The target is the mitochondrial glycine cleavage system H protein 2 of Arabidopsis thaliana, with the sequence: FSSVVLKDLKYADSHEWVKIDGNKATFGITDHAQDHLGDVVYVELPDVGHSVSQGKSFGAVESVKATSDINSPVSGKVVEVNEELTESPGLVNSSPYEQGWIIKVELSDAGEAEKLMDSDKYSKFCEEEDAKH

Its binding site combines loops and strands, flanked by helices, and mixes acidic side chains with exposed hydrophobic ones. The binder is a nanobody, and both chains are numbered sequentially as shown. All structures and outcomes here are computed predictions, and none has been tested experimentally.

The starting nanobody is: QVQLQESGGGLVQPGGSLRLSCAASGFTSSPYIDNWVRQAPGEGREWVSSINSETGRIYYADSVKGRFTIARDNVKNTLYLLMDSLKSDDTAVYYCARLDLRRRRLRRPYYSWGQGTQVTVSS

In silico complex, binder last:
Amino acid sequence: FSSVVLKDLKYADSHEWVKIDGNKATFGITDHAQDHLGDVVYVELPDVGHSVSQGKSFGAVESVKATSDINSPVSGKVVEVNEELTESPGLVNSSPYEQGWIIKVELSDAGEAEKLMDSDKYSKFCEEEDAKH
Amino acid sequence: QVQLQESGGGLVQPGGSLRLSCAASGFTSSPYIDNWVRQAPGEGREWVSSINSETGRIYYADSVKGRFTIARDNVKNTLYLLMDSLKSDDTAVYYCARLDLRRRRLRRPYYSWGQGTQVTVSS
Repeated sequence: FSSVVLKDLKYADSHEWVKIDGNKATFGITDHAQDHLGDVVYVELPDVGHSVSQGKSFGAVESVKATSDINSPVSGKVVEVNEELTESPGLVNSSPYEQGWIIKVELSDAGEAEKLMDSDKYSKFCEEEDAKH
Repeated sequence: QVQLQESGGGLVQPGGSLRLSCAASGFTSSPYIDNWVRQAPGEGREWVSSINSETGRIYYADSVKGRFTIARDNVKNTLYLLMDSLKSDDTAVYYCARLDLRRRRLRRPYYSWGQGTQVTVSS
């Protein structure tokens, strides 16, 4: 069973996705990441107004199997958090790209997205990572 | 509120089999995840296996895949762990735990724990 990878997103090698819309970006974890984590039972969310930096942890996802940091794919200031994940963390499993988004930021460095993978590179990265195991 | 009680532990030789039971008294109306967790002497708790009451999904730790089977009997309100091909590394106190998917304590997931049952694998 192959994980879903959406064409119009950018991806980090730590398995976060980002959708960029003007000067704002929405982040979450990928279908691949949620599948490897198992059932998500808690999401640690930052506060609105918190600054995030590319490649640095801003939160965490806790599953029945493990806890994993969520690393920011781009730098910016948090303008919205998905409060639904407080009551319904399983949205990360069932809807990783839609209802399971985690934060929205106002970008501080628009050029940072150029360092991220497109969908084709991310798909190949996942295949190579899975083959090592 | 649910109360959990494990049974079925004991002494077995390497390569042997054992079935653990976890009887739940009470009823949980929320979706929940039932878990087996083990703790060897002087070590932290190690997650072993889970079954999700809502989705039916089953998960195993890599250390037990292919050797352990989790199952649930909803009529008896009992969780099982069938352990085959036991190794000395499986020696631990085994706990069942029920995670309520809707209930939180201080914004953290809420678990109900059993008292544990000892499994010792020794020649």

In the starting model, binder residues Asn52 and Tyr59 of CDR2 hydrogen-bond to target Asp39, and Tyr59 also rests against Gly38 and Asp39. Ile33 of CDR1 contacts target Asp39 and Val64, while framework Trp47 covers target Val64 and Lys65. In CDR3, Leu99, Arg104, Arg108 and Pro109 engage a target patch formed by Val41, Tyr42 and Glu62. Each step mutates the binder and is compared with the parent sequence, the best design up to that point.

Step 1 combines Y59F in CDR2 with R107G in CDR3, which is expected to weaken the complex greatly. Phenylalanine lacks the hydroxyl that can bond to target Asp39, and glycine removes a side chain that grazes target Tyr42. The variant cannot be placed reliably, and neither mutation can be blamed alone.

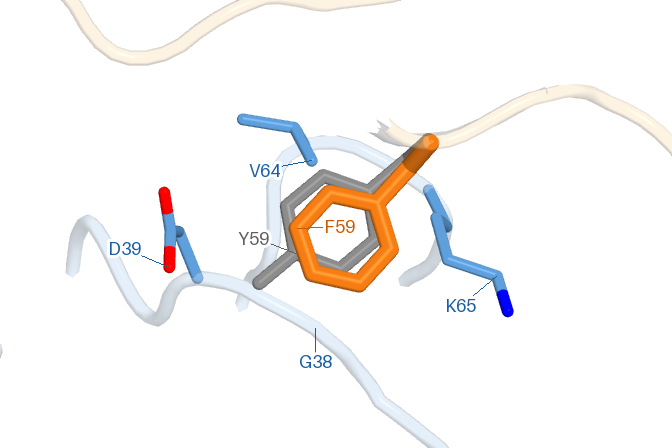
Y59F, overlaid on the parent pose near target Gly38 and Asp39, with the old side chain gray, the new one orange and target residues blue. The close-ups each come from a single predicted structure, whose polar contacts are dashed; a bond that most other predictions lack is treated as absent in the text.

Step 2 evaluates S29F in CDR1 with R107G, a pair predicted to hurt binding. Ser29 has no lasting contact with the target and Arg107 only a marginal one. With no dependable model of the new complex, the contacts do not explain the loss.

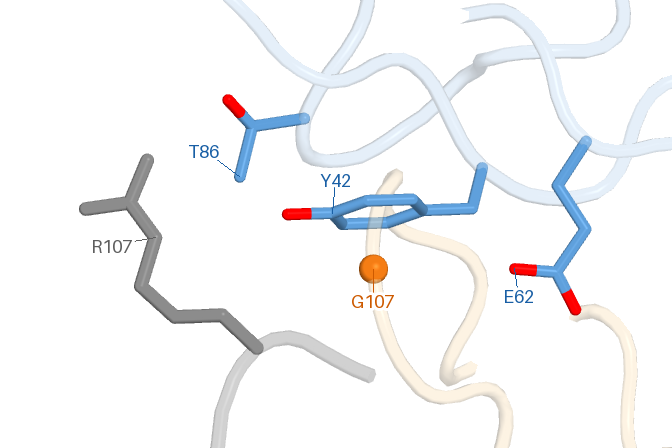
R107G, overlaid on the parent pose near target Tyr42, Glu62 and Thr86.

In step 3, R57E in CDR2 and L99I in CDR3 give a binder predicted to be looser than the parent sequence. Arg57 brushes target Asp35, so glutamate may bring like charges together. Leu99 lies against target Val41, where a beta-branched isoleucine may fit less well. Both explanations are tentative because the new binding geometry is uncertain.

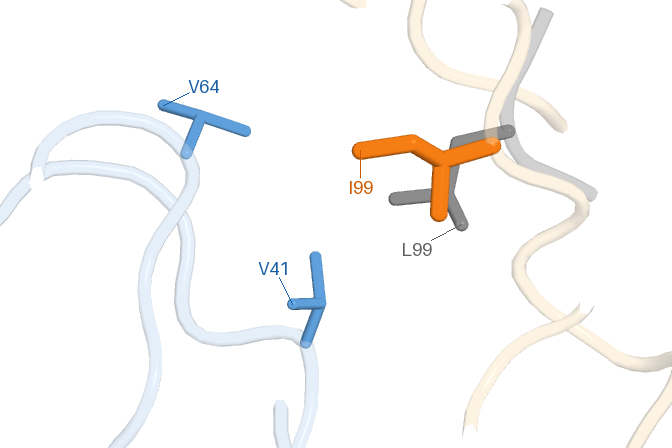
L99I beside target Val41 and Val64.

With P109I applied in step 4, predicted binding is reduced. Pro109 sits against target Val41 and Tyr42, whereas the variant finds no clear placement. Isoleucine is also hydrophobic, which suggests that the shape of proline or its restraint on the CDR3 backbone matters.

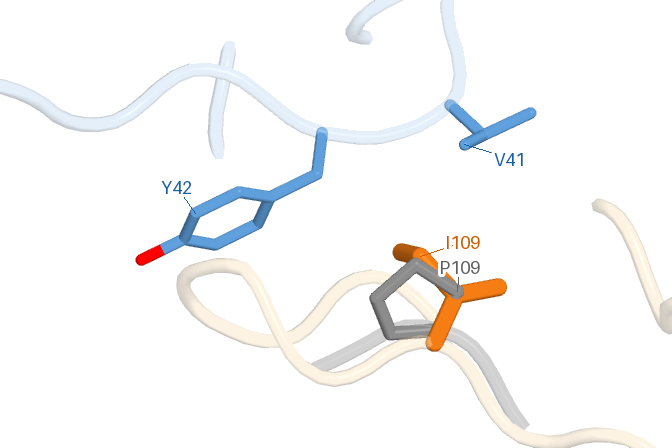
P109I, overlaid on the parent pose near target Val41 and Tyr42.

Step 5 introduces P109S, which is expected to weaken the complex severely. The pose is again undefined. Serine plausibly gives up both the rigidity of the ring and its nonpolar contact with target Val41 and Tyr42, consistent with a larger loss than for isoleucine.

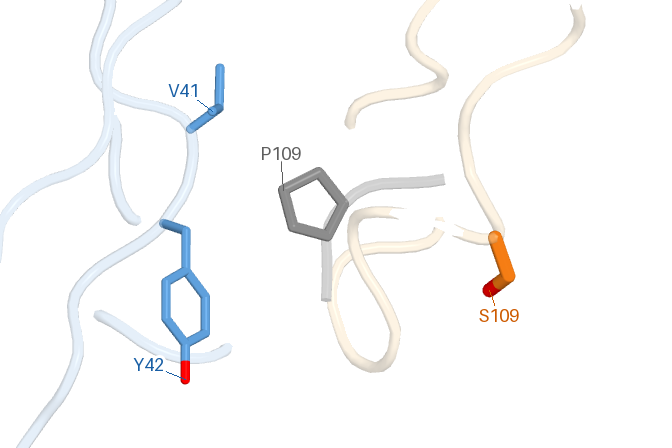
P109S, overlaid on the parent pose near target Val41 and Tyr42.

Step 6 evaluates R104Y with R107V, which sharply hurts computed binding. These CDR3 mutations replace the arginine that hydrogen-bonds to the backbone of target Val41 and the one that skims target Tyr42. Losing two positive charges near an acidic surface may contribute, although no trustworthy structure emerges.

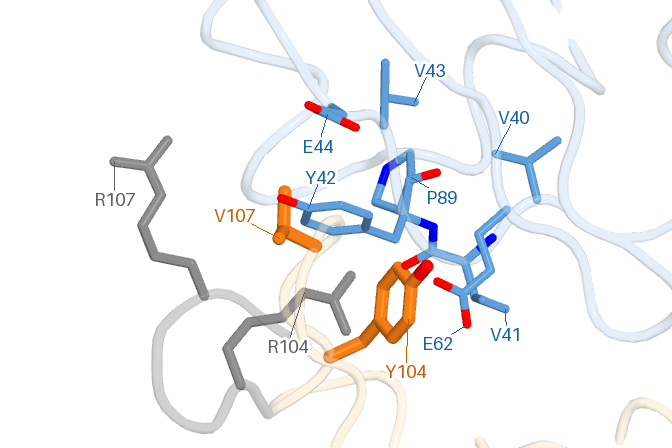
R104Y and R107V, overlaid on the parent pose near target Val41, Tyr42, Glu44 and Glu62.

In step 7, N52H and R107L yield a binder modelled as far looser than the parent sequence. The bulkier histidine may be unable to reproduce the hydrogen bond from Asn52 to target Asp39. The new contacts are unresolved, however, and the effect of leucine at binder position 107 cannot be separated.

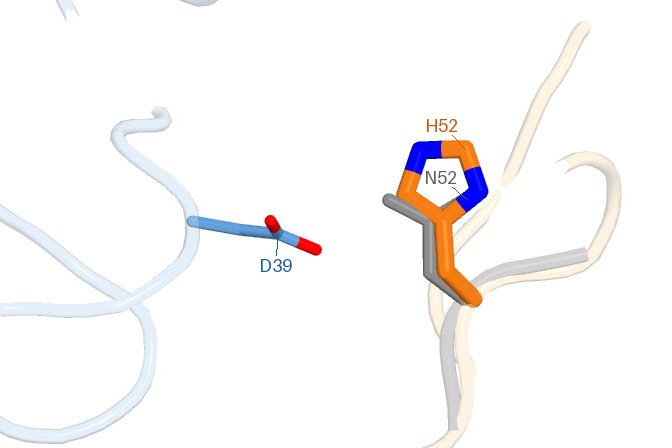
N52H, overlaid on the parent pose near target Asp39.

With R104H and R108F applied in step 8, predicted binding is greatly reduced. In the parent sequence, Arg104 bonds to the target backbone, while Arg108 leans on target Tyr42 and forms a salt bridge with Glu62. Neither replacement offers the reach or steady positive charge of arginine, which may be why the variant has no convincing pose.

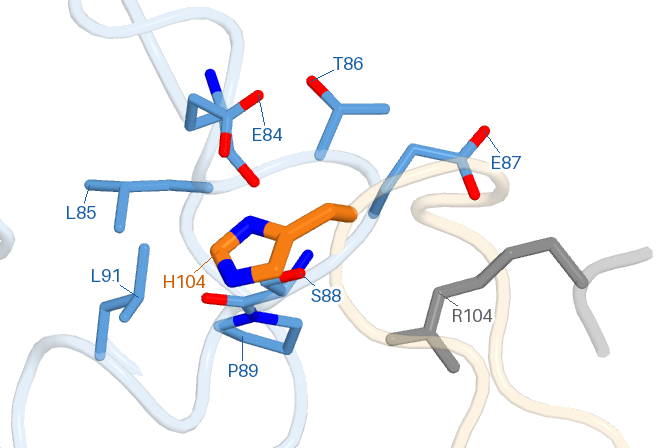
R104H, overlaid on the parent pose near target Thr86, Glu87 and Pro89.

Step 9 pairs I33D with Y59R and is expected to weaken the complex substantially. Aspartate puts a negative charge where Ile33 meets target Asp39 and Val64, and arginine removes the aromatic ring lying over target Gly38 and Asp39. Either could be costly, but the new arrangement is too uncertain to tell.

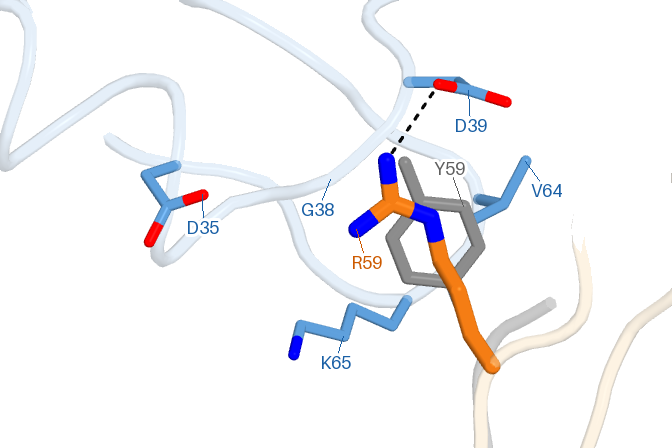
Y59R near target Asp35, Gly38 and Asp39.

Step 10 evaluates Y59F with R103L in CDR3, which greatly helps predicted binding, and both mutations enter the parent sequence. Phe59 gives up the hydrogen bond to target Asp39 but lies against Asp35 as well as Gly38 and Asp39. Binder position 103 makes no stable contact before or after.

The surrounding interface also shifts. Binder Arg57 reaches target Asn93, and Arg104 trades its backbone hydrogen bond for packing against target Tyr42 and Glu62. Binder Arg108 loses its salt bridge to Glu62, and Pro109 leaves target Val41. Since Y59F also appears in the unfavorable pair of step 1, the accompanying mutation seems to matter.

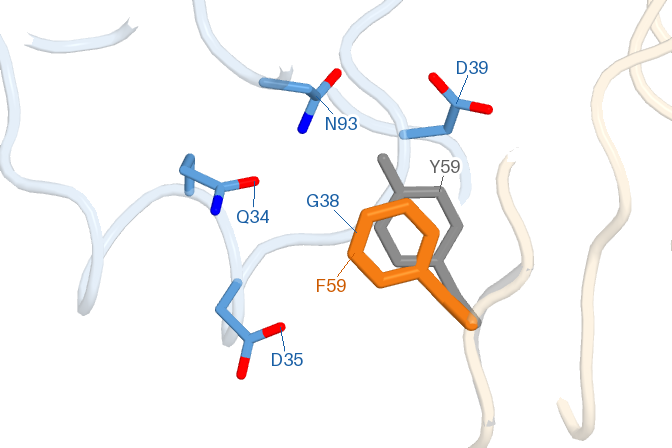
Y59F near target Gln34, Asp35, Gly38, Asp39 and Asn93, with the earlier binder overlaid on the variant's pose.

In step 11, S29F and Y111K give a binder predicted to be looser than the parent sequence. Position 29 stays clear of the target, and Lys111 in CDR3 loses the faint contact of tyrosine with target Val64. Binder Arg104 also loses its packing against target Tyr42 and Glu62 and a salt bridge to the latter, suggesting an indirect disturbance of CDR3.

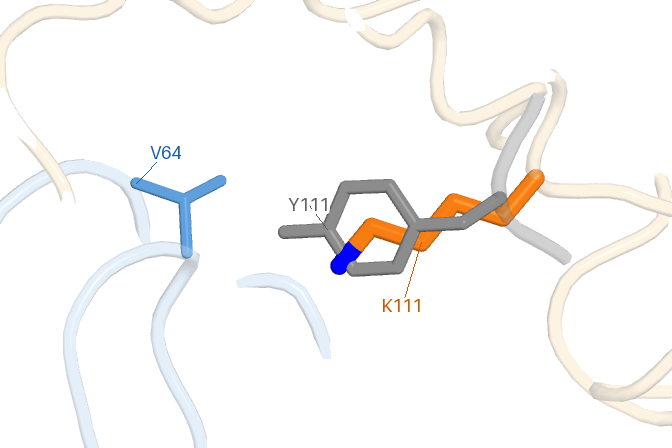
Y111K near target Val64.

With S29F and R107G applied in step 12, predicted binding is enhanced, and both are carried forward. Neither new residue holds a contact with the target, and a hydrogen bond that Arg107 makes to target Tyr42 in this parent sequence disappears. The contacts therefore do not explain the gain. The same pair is unfavorable in step 2, so its effect appears to depend on the background established in step 10.

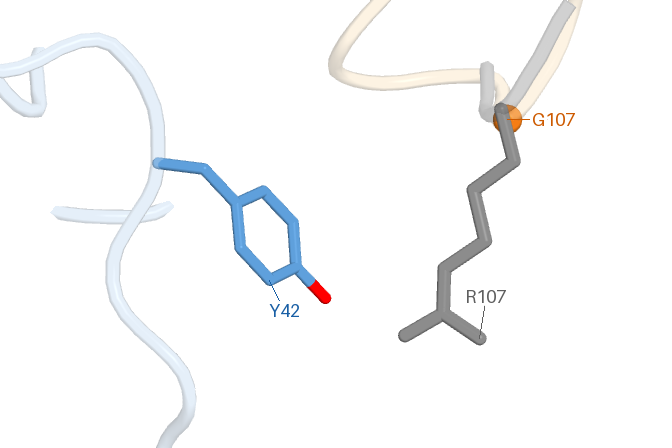
R107G near target Tyr42.

Step 13 combines F59W with R105A, which is expected to weaken the complex greatly. Tryptophan may be too large for the place of Phe59 against target Asp35, Gly38 and Asp39. Alanine removes a CDR3 side chain that lies along target Thr86 and Glu87 and forms a salt bridge with Glu87. No reliable pose results, and the two effects cannot be separated.

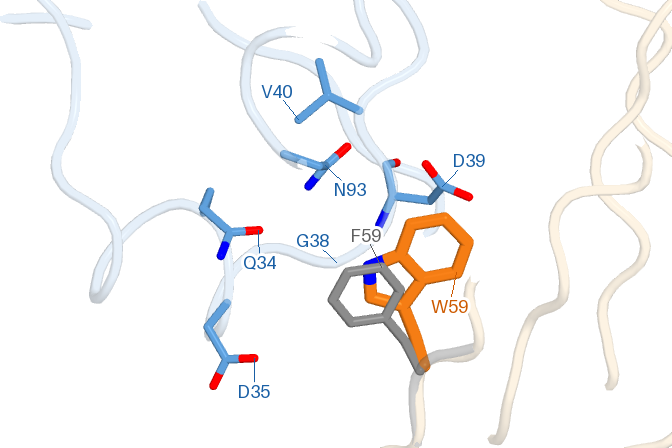
F59W, overlaid on the parent pose near target Asp35, Gly38 and Asp39.

Step 14 evaluates the reversion F59Y, which hurts computed binding. Tyr59 keeps the contacts with target Gly38 and Asp39 and hydrogen-bonds to Gln34 and Asn93, but it no longer rests on Asp35. This single mutation isolates a preference for phenylalanine in this background. The added bonds may not repay the lost packing and the cost of stripping water from the hydroxyl.

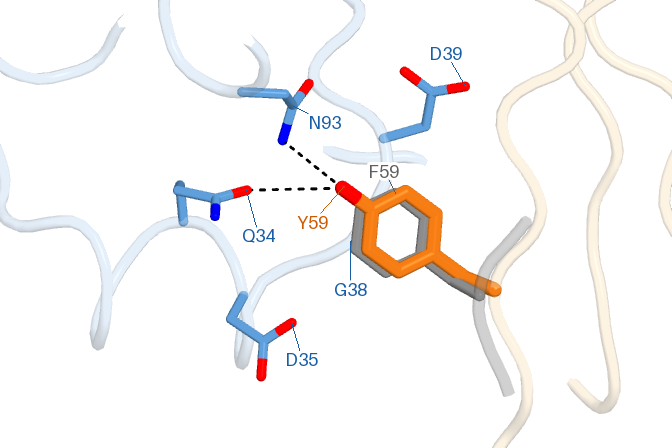
F59Y among target Gln34, Asp35, Gly38, Asp39 and Asn93.

In step 15, Y111W gives a binder predicted to be tighter than the parent sequence, and it is retained. Tryptophan, like tyrosine, only grazes target Val64, so direct contacts do not account for the improvement. The larger ring may instead support the conformation of CDR3.

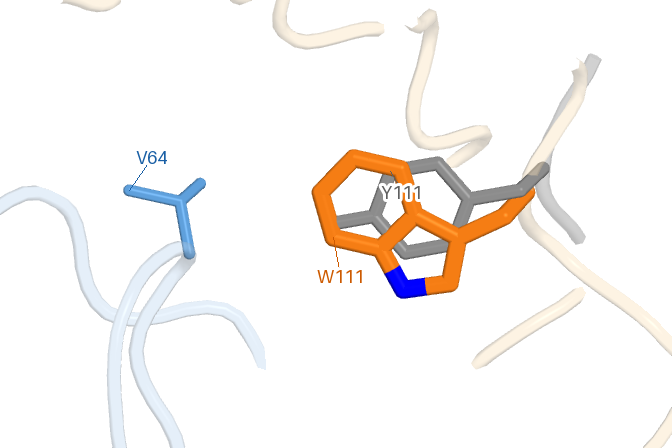
Y111W near target Val64.

The best design overall carries S29F, Y59F, R103L, R107G and Y111W. It has a confidently modelled interface and is predicted to bind far better than the starting nanobody. Its sequence is: QVQLQESGGGLVQPGGSLRLSCAASGFTFSPYIDNWVRQAPGEGREWVSSINSETGRIFYADSVKGRFTIARDNVKNTLYLLMDSLKSDDTAVYYCARLDLRLRRLGRPYWSWGQGTQVTVSS

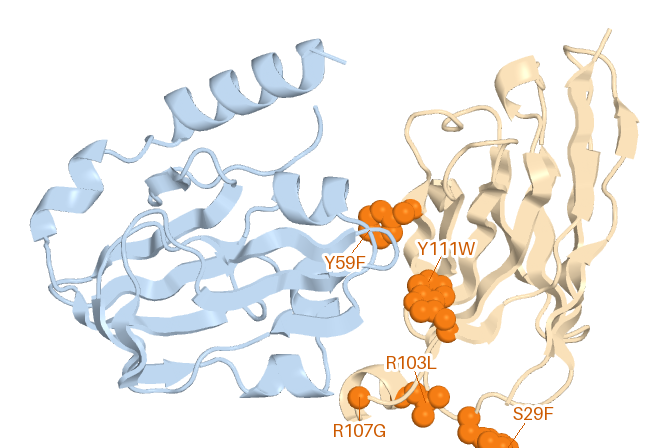
The final complex, with the target pale blue, the binder pale orange and side chains that differ from the start as orange spheres.

Taken together, the predictions favor a binder that covers the target's exposed valines with nonpolar groups and meets its acidic residues with hydrogen-bond donors and arginines. Binder Ile33 and Trp47, joined by Asn35, cover target Val64, while Leu99 and Leu101 cover target Val41. In CDR2, Asn52 bonds to target Asp39, Arg57 rests on target Asn93, and phenylalanine is the preferred ring at position 59. In CDR3, Arg104 and Arg105 pair with target Glu62 and Glu87, respectively, and Tyr110 adds a hydrogen bond to Glu62. At the margin, tryptophan is favored at binder position 111, whereas Phe29, Leu103 and Gly107 are supported only in combination with other mutations.

The predictions argue against replacing binder Pro109, at least in the starting background. Less directly, because the evidence comes from paired mutations, they also discourage acidic residues facing target Asp35 or Asp39, bulkier side chains at binder positions 52 and 59, and removal of the arginines that reach the target's glutamates.